# Nanobody edits against a Sphingobium addiction module antidote protein

Target, the antidote protein or possibly one domain of it: MMTIELTRFDAAAYLTEAEDQADLLAEALATGDVHVITQAIGIVARAHGMTELAQETGIKRQQLYRVLGPEGNPTLGTMLKLLPALGLRMRIEAAA

Starting nanobody (VHH): QVQLQESGGGLVQAGGSLRLSCAASGTISRILLMGWYRQAPGKERELVAGILRKSVPIYADSVKSRFTISRDNAKNTVYLQMNSLKPEDTAVYYCAASDFRSNYIEYWGQGTQVTVSS

Predicted starting complex, target first:
Amino acid sequence: MMTIELTRFDAAAYLTEAEDQADLLAEALATGDVHVITQAIGIVARAHGMTELAQETGIKRQQLYRVLGPEGNPTLGTMLKLLPALGLRMRIEAAA
Amino acid sequence: QVQLQESGGGLVQAGGSLRLSCAASGTISRILLMGWYRQAPGKERELVAGILRKSVPIYADSVKSRFTISRDNAKNTVYLQMNSLKPEDTAVYYCAASDFRSNYIEYWGQGTQVTVSS
Repeated sequence: MMTIELTRFDAAAYLTEAEDQADLLAEALATGDVHVITQAIGIVARAHGMTELAQETGIKRQQLYRVLGPEGNPTLGTMLKLLPALGLRMRIEAAA
Repeated sequence: QVQLQESGGGLVQAGGSLRLSCAASGTISRILLMGWYRQAPGKERELVAGILRKSVPIYADSVKSRFTISRDNAKNTVYLQMNSLKPEDTAVYYCAASDFRSNYIEYWGQGTQVTVSS
């Protein structure tokens, strides 16, 4: 008999397409919740590869885990380094 | 807290179809995954299908061409259409949900039995 207490789930393992990653981030941004947004970026970063991302951005891997972790709040400057390395770009659209 | 209400299990012959549904209520704004896990006797629970947020479907390889997951965002309800069912699909199917803050499934439905006879 197996114990059913904690079942791991990591969305990064399933987000292999850039369009899916961009959709996740757009939905997270729409919430306006910094914790949701930061965790969504963390998921996309892990899908890309944290070692590769560190090399591409010049941000130390340890620092990436910290700023994208549960208590993280990456700066706009950090976001501007991360998004291009992830193959994404930010566009601003007028609200209605 | 999130509550998950499942329906739609049952007994079906091989080759048949079933549709499962799961409605979520409570504090759902932070839900990352809504979907389905299954557990056959003597086996570990395994992911079957889910939707990340509102629109991104994911599937286990074993069901990818036969099962379709969808979501009615207005009702916060996910549906699992199971076609071309096989005896090896026999299991208890659990609606499952996680939120952005957790690498674990935090919420489980009660489970519904799906039995596929040959």

The site combines an extended target segment, L6 to F9, with a largely helical face. That face mixes hydrophobic residues (A11, Y14, L15, L24, V36, A40, I43) with acids (D20, D23, E27, D33). The binder's CDR3 hydrogen-bonds to the segment's backbone and reaches across to target V36 and I43. CDR2 spans target F9 to E27, and CDR1 meets target F9, D33 and I43.

Numbering is sequential along each chain and follows no antibody scheme. All structures here are models, and every statement about binding is a prediction drawn from a computed interface score. Each variant is built on the running best and compared with it.

## The helical face and the extended segment

R53G with F100Y is expected to enhance affinity, and the pair becomes the running best. Glycine gives up the binder's salt bridge to target E27 and only grazes L24 and E27. Y100 keeps the aromatic contact with target V36, Q39, A40 and I43, though not L24, and binder Y104 loses a hydrogen bond to target R8. These losses do not explain the gain, and neither edit can be credited alone.

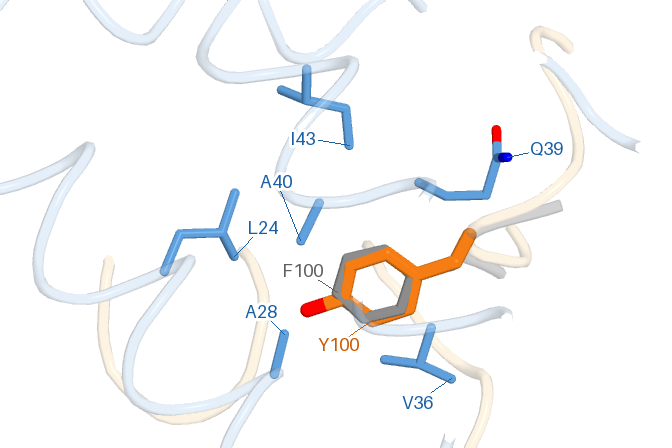
F100Y near target L24, V36, Q39, A40 and I43, with the old side chain gray, the new one orange and target residues blue. Here and below, any dashes link polar atoms that lie close in one sampled model; the text counts only contacts that most of the models share.

L33W with I105M comes out behind in the prediction and is dropped. W33 reaches target Y14 as well as F9, but the binder settles differently. M105 lies along target L6 to R8 without isoleucine's backbone hydrogen bond to T7, and binder positions 52, 58 and 105 all leave target F9. Disturbed packing around that ring may be the cost.

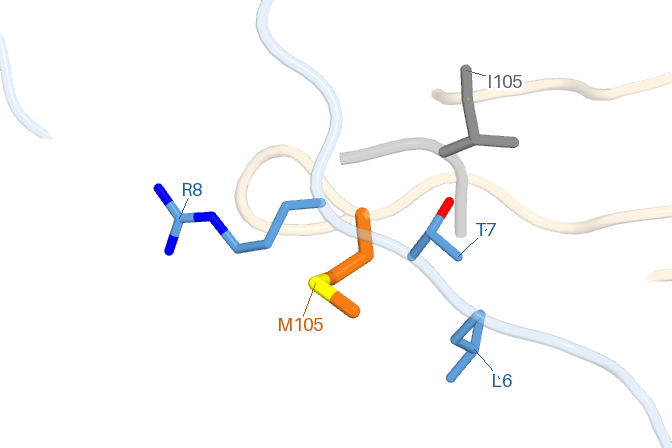
I105M beside target L6, T7 and R8, with the old binder laid onto the new pose.

V56I leaves predicted affinity about the same, so valine stays. The longer CDR2 side chain extends from target D20 to D23 and L24, but this added contact brings no clear benefit.

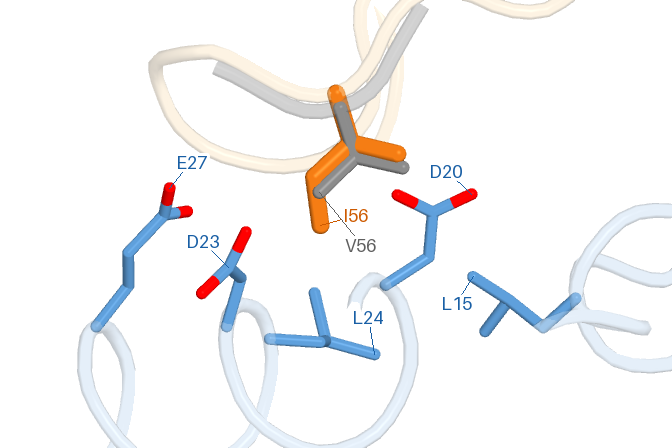
V56I among target L15, D20, D23, L24 and E27.

N103Y with I105F is predicted to destabilize the complex greatly and is discarded. Both backbone hydrogen bonds, to target F9 and T7, survive, and Y103 gains a hydrogen bond and packing with target R46. However, F105 loses side-chain contact with T7, and binder L52 leaves F9. The new rings may be too bulky for this stretch.

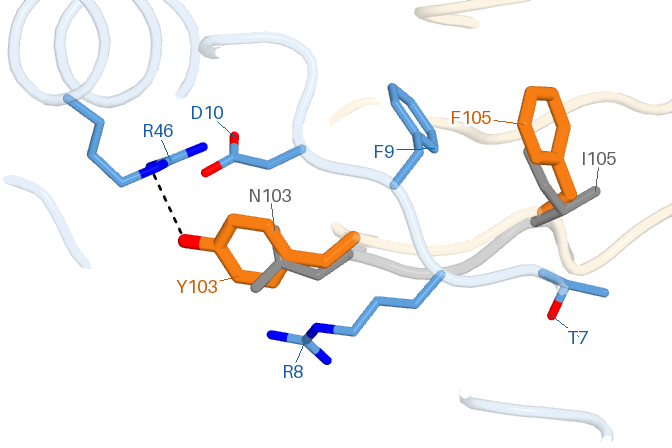
N103Y and I105F along target T7 to D10 and R46.

## CDR2 and the neighboring CDR3 contacts

K54L is superior by the score and joins the running best. The binder's backbone hydrogen bond to target E27 remains, and leucine now also rests against that residue. The lysine made no salt bridge there, so a side chain that can cover glutamate's nonpolar stem plausibly offers more.

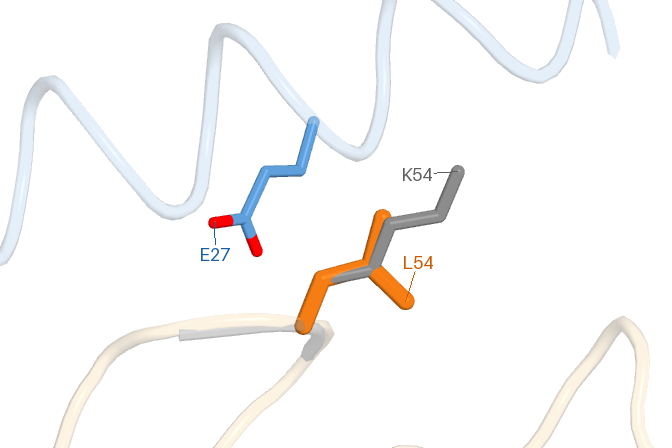
K54L next to target E27.

Combining V56W and N103E is expected to reduce affinity sharply, and neither is kept. W56 trades target D20 for L15, D23 and L24, while E103 forms a salt bridge with target R8. The binder also moves, so L54 loses its backbone hydrogen bond to target E27 and L52 leaves target L15. The rearrangement seems to outweigh the new charge pair.

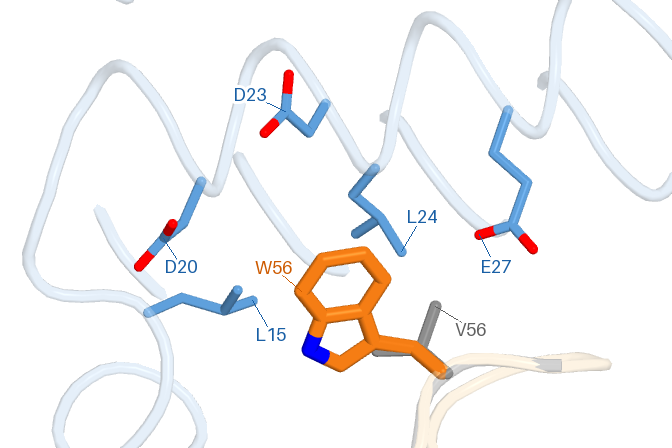
V56W near target L15, D20, D23, L24 and E27, with the old binder laid onto the new pose.

Y100M with I105V is inferior by the score and is set aside. Methionine retains target V36 and Q39 but misses A40 and I43. Valine keeps its contacts with target T7 but no longer reaches F9. Each edit uncovers hydrophobic surface, so either could account for the decline.

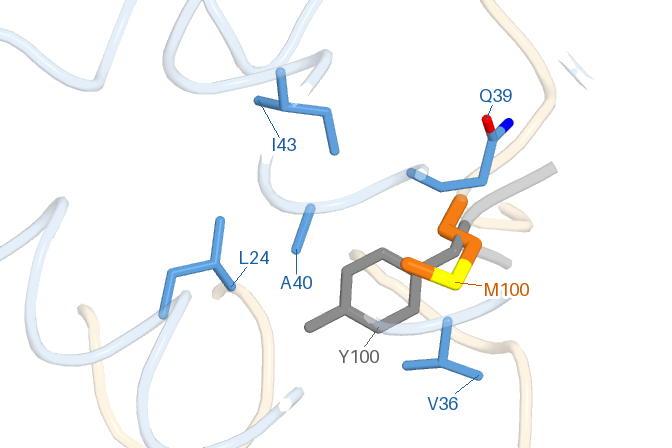
Y100M facing target L24, V36, Q39, A40 and I43.

Together, L33F, V56I, D99T and R101F are predicted to stabilize the complex, and all four are carried forward. F33 stays against target F9, I56 spreads over target L15, D20, D23 and L24, and F101 covers target V36 and Q39 in addition to H35. Position 99 makes no lasting contact before or after, and binder S55 loses a backbone hydrogen bond to target E27. Broader nonpolar coverage is a likely reason, though V56I alone made no difference earlier and the credit cannot be assigned.

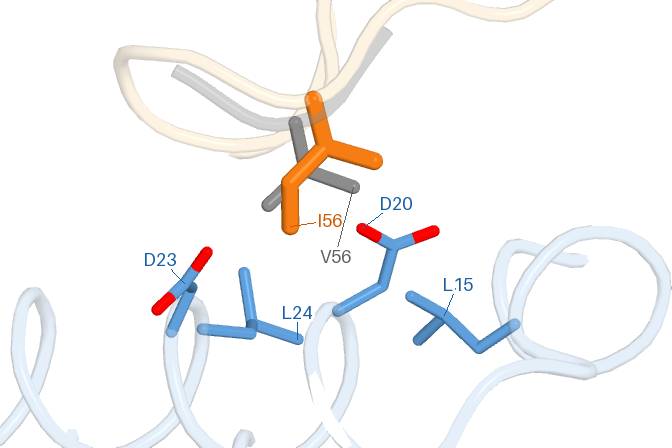
V56I against target L15, D20, D23 and L24.

The variant with F33W, L52A, G53Y and I56L comes out far behind in the prediction and is rejected. The model cannot place it reliably, so its contacts are unknown. Shrinking L52, which covered target F9, A11 and L15, while enlarging positions 33 and 53 may spoil the fit.

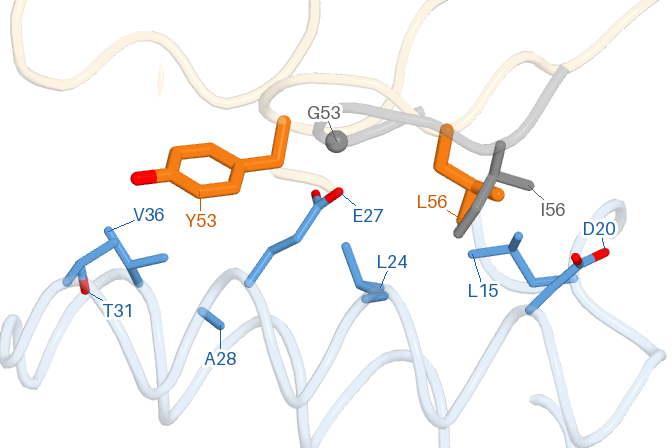
I56L and G53Y with target L15, D20, L24, E27, A28 and V36.

## The aromatic patch and CDR3 side chains

I58F is level by the score and is not adopted. Phenylalanine meets target F9 and Y14 just as isoleucine does, so an extra ring appears to add nothing to this aromatic patch.

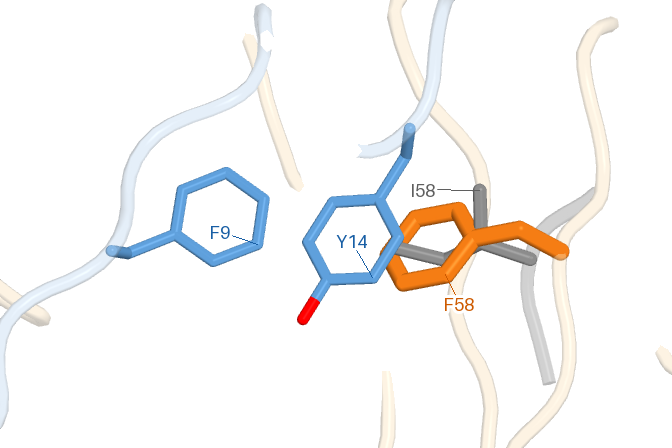
I58F beside target F9 and Y14.

With Y100R, predicted affinity falls steeply, and tyrosine is retained. In the running best, the ring lies across target L24, V36, Q39, A40 and I43, whereas arginine only brushes Q39. Binder L32 also loses target A11 and I43. As an isolated edit, this is strong evidence that the mostly nonpolar surface favors a ring over a flexible, charged chain.

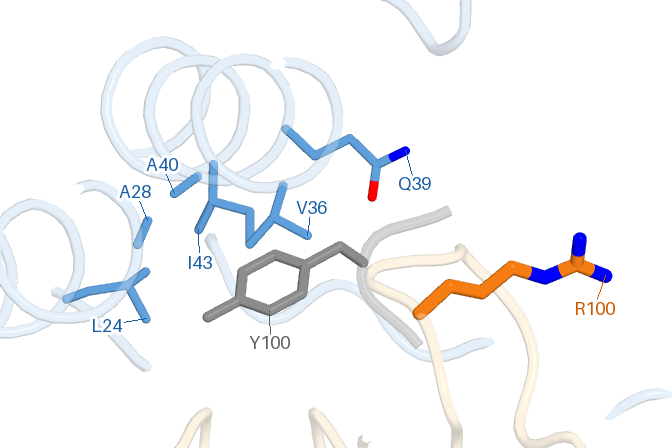
Y100R facing target L24, V36, Q39, A40 and I43.

Y104R comes out about even in the prediction and is not kept. Tyrosine lies along target L6, T7 and R8, while arginine makes only glancing contact with T7 to F9. The tyrosine's packing therefore seems to contribute little.

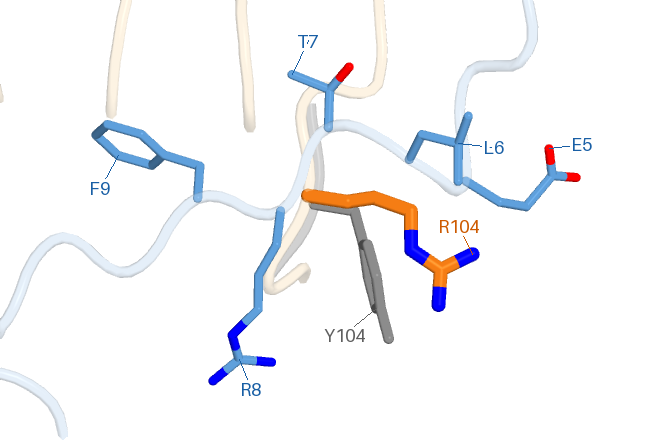
Y104R along target E5 to F9.

I58L has no clear effect on expected affinity, so isoleucine remains. Leucine preserves the contacts with target F9 and Y14. Like the phenylalanine result, this suggests that several hydrophobic shapes serve here.

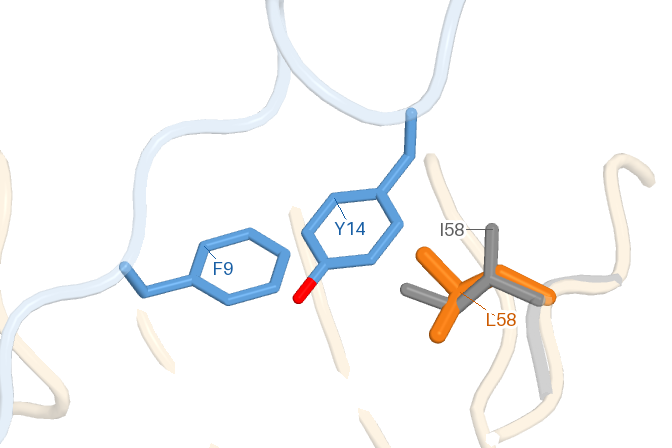
I58L beside target F9 and Y14.

Y104Q is neither superior nor inferior by the score, and the running best stands. Glutamine keeps only target L6 among tyrosine's partners, again suggesting that this side chain matters little.

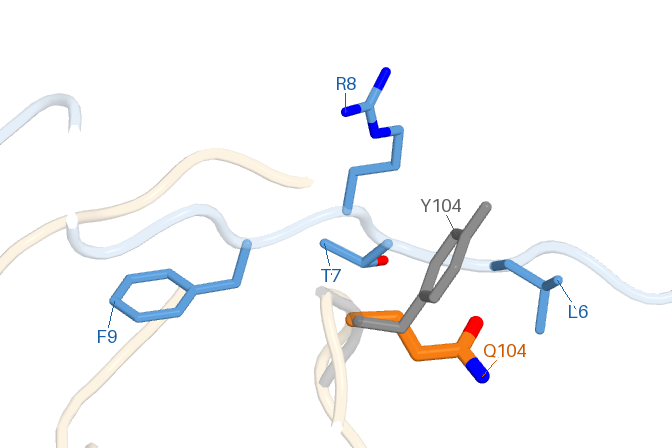
Y104Q along target L6 to F9.

## Contacts across the CDR loops

L52D, S98E, Y100K and Y104D together are predicted to destabilize the complex severely and are discarded. No trustworthy bound arrangement emerges. Charges replace the binder side chains that covered target F9, A11 and L15 (position 52) and V36 to I43 (position 100), and burying them would probably be costly. The lysine echoes Y100R, but no edit is isolated here.

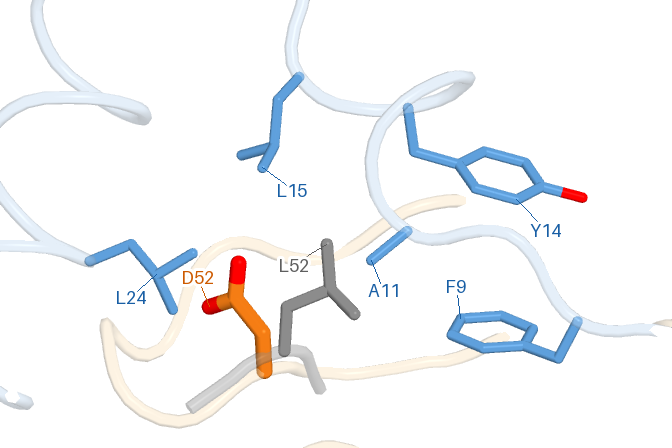
L52D near target F9, A11, Y14, L15 and L24, with the variant laid onto the earlier design's pose.

A variant carrying R30I, G53F, N103W and Y104W is far inferior by the score and goes no further. I30 loses the salt bridge to target D33 and the contact with V36, and W104 touches only target L6. F53 gains target L24, E27, A28 and V36, and W103 gains target D10 and R46. Meanwhile binder Y100 loses target L24 and A40, suggesting that the added bulk displaces more useful packing.

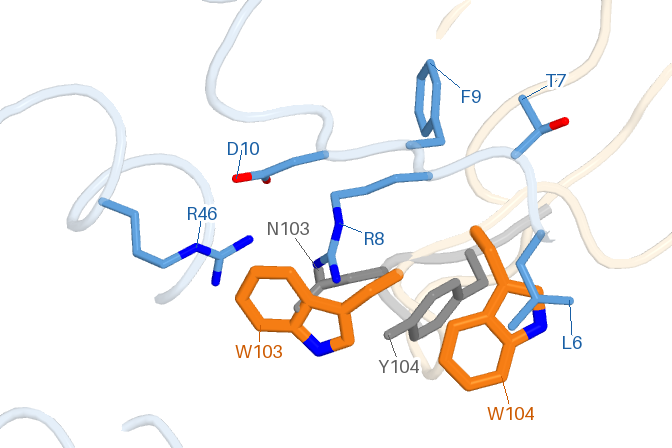
N103W and Y104W along target L6 to D10 and R46.

L54Y, S55K, N103A and I105N are jointly expected to reduce affinity and are dropped. Y54 keeps leucine's contacts, and K55 swaps a hydrogen bond to target E27 for a salt bridge with D23. A103 and N105 preserve their backbone hydrogen bonds, but N105 no longer packs against target T7 and F9. Binder I56 also leaves target L15 and L24, so lost nonpolar contact is a plausible cause.

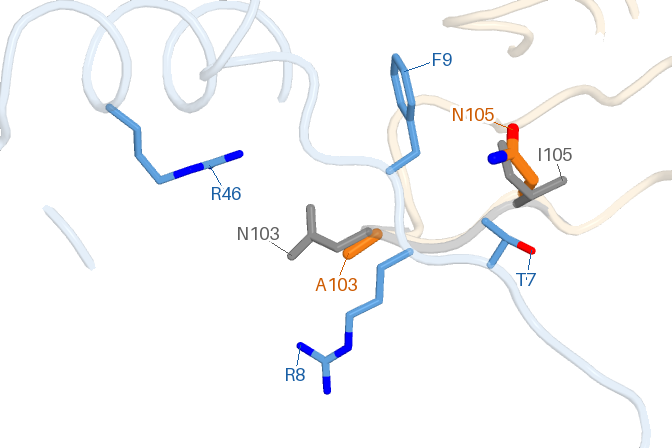
I105N and N103A near target T7, R8, F9 and R46.

The pair L52I and I56K leaves the predicted stability of the complex essentially unchanged and is not taken up. I52 adds target Y14 to leucine's partners, while binder L47 loses it. K56 gives up target L15, D23 and L24 for a salt bridge with D20. The gains and losses may simply cancel.

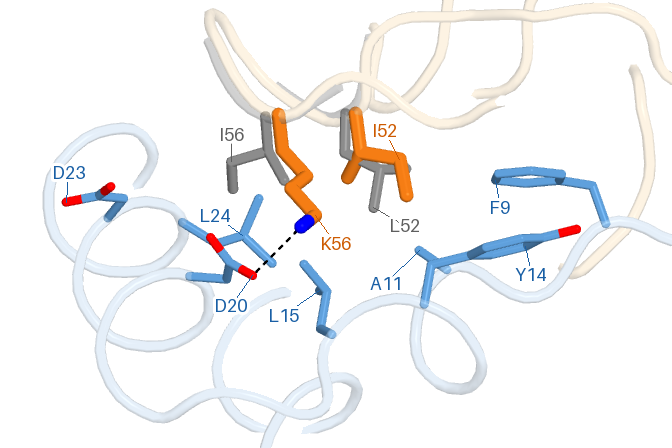
L52I and I56K among target F9, A11, Y14, L15, D20, D23 and L24.

R30Y with F33Y finishes level in the prediction, leaving the running best in place. Y30 keeps target V36 but forfeits the salt bridge to D33, and Y33 still rests against target F9. That salt bridge looks dispensable, unless the second edit compensates.

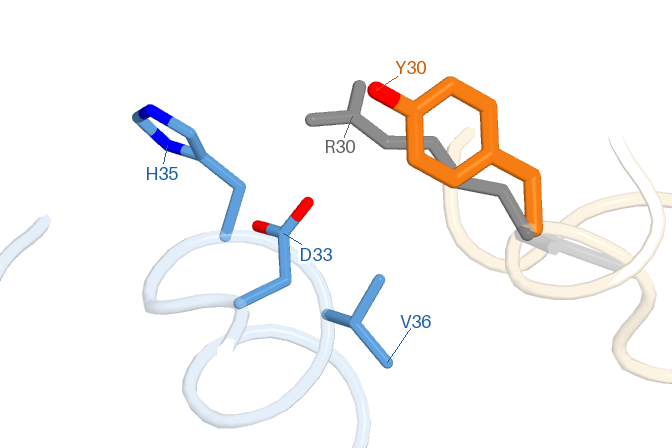
R30Y near target D33, H35 and V36.

## The overall best design

The best design carries L33F, R53G, K54L, V56I, D99T, F100Y and R101F. It is confidently modeled and comes out far ahead of the starting nanobody in the prediction.

Final sequence: QVQLQESGGGLVQAGGSLRLSCAASGTISRILFMGWYRQAPGKERELVAGILGLSIPIYADSVKSRFTISRDNAKNTVYLQMNSLKPEDTAVYYCAASTYFSNYIEYWGQGTQVTVSS

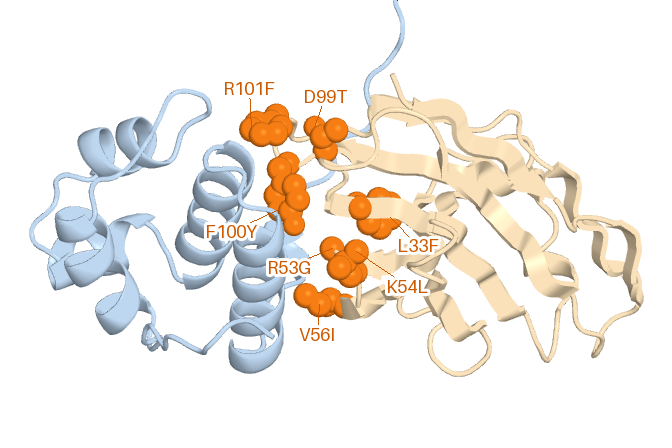
The whole final complex, with the target pale blue, the binder pale orange and side chains that differ from the start as orange spheres.

## What the target wants from a binder

The predictions favor nonpolar coverage anchored by backbone hydrogen bonds. The clearest preference is at binder position 100, for an aromatic ring over target V36, Q39, A40 and I43, with F101 alongside in the best design. Around target F9, they favor phenylalanine or a similar-sized hydrophobic residue at 33, leucine or isoleucine at 52, and isoleucine at 105. Binder positions 103 and 105 should keep their backbone pairing with target F9 and T7. Near target E27, leucine at 54 is preferred to lysine, and glycine at 53 is part of a favorable pair.

Position 58 accepts isoleucine, leucine or phenylalanine, 104 tolerates polar replacements, and 30 and 56 allow some variation. The predictions argue against charge at 100 and, from combined edits only, against charge or a small residue at 52, large rings at 53 and 103, tryptophan at 33 or 56, and replacing I105. No variant with a new salt bridge comes out ahead, so preserving the modeled hydrophobic fit takes priority over adding charge pairs.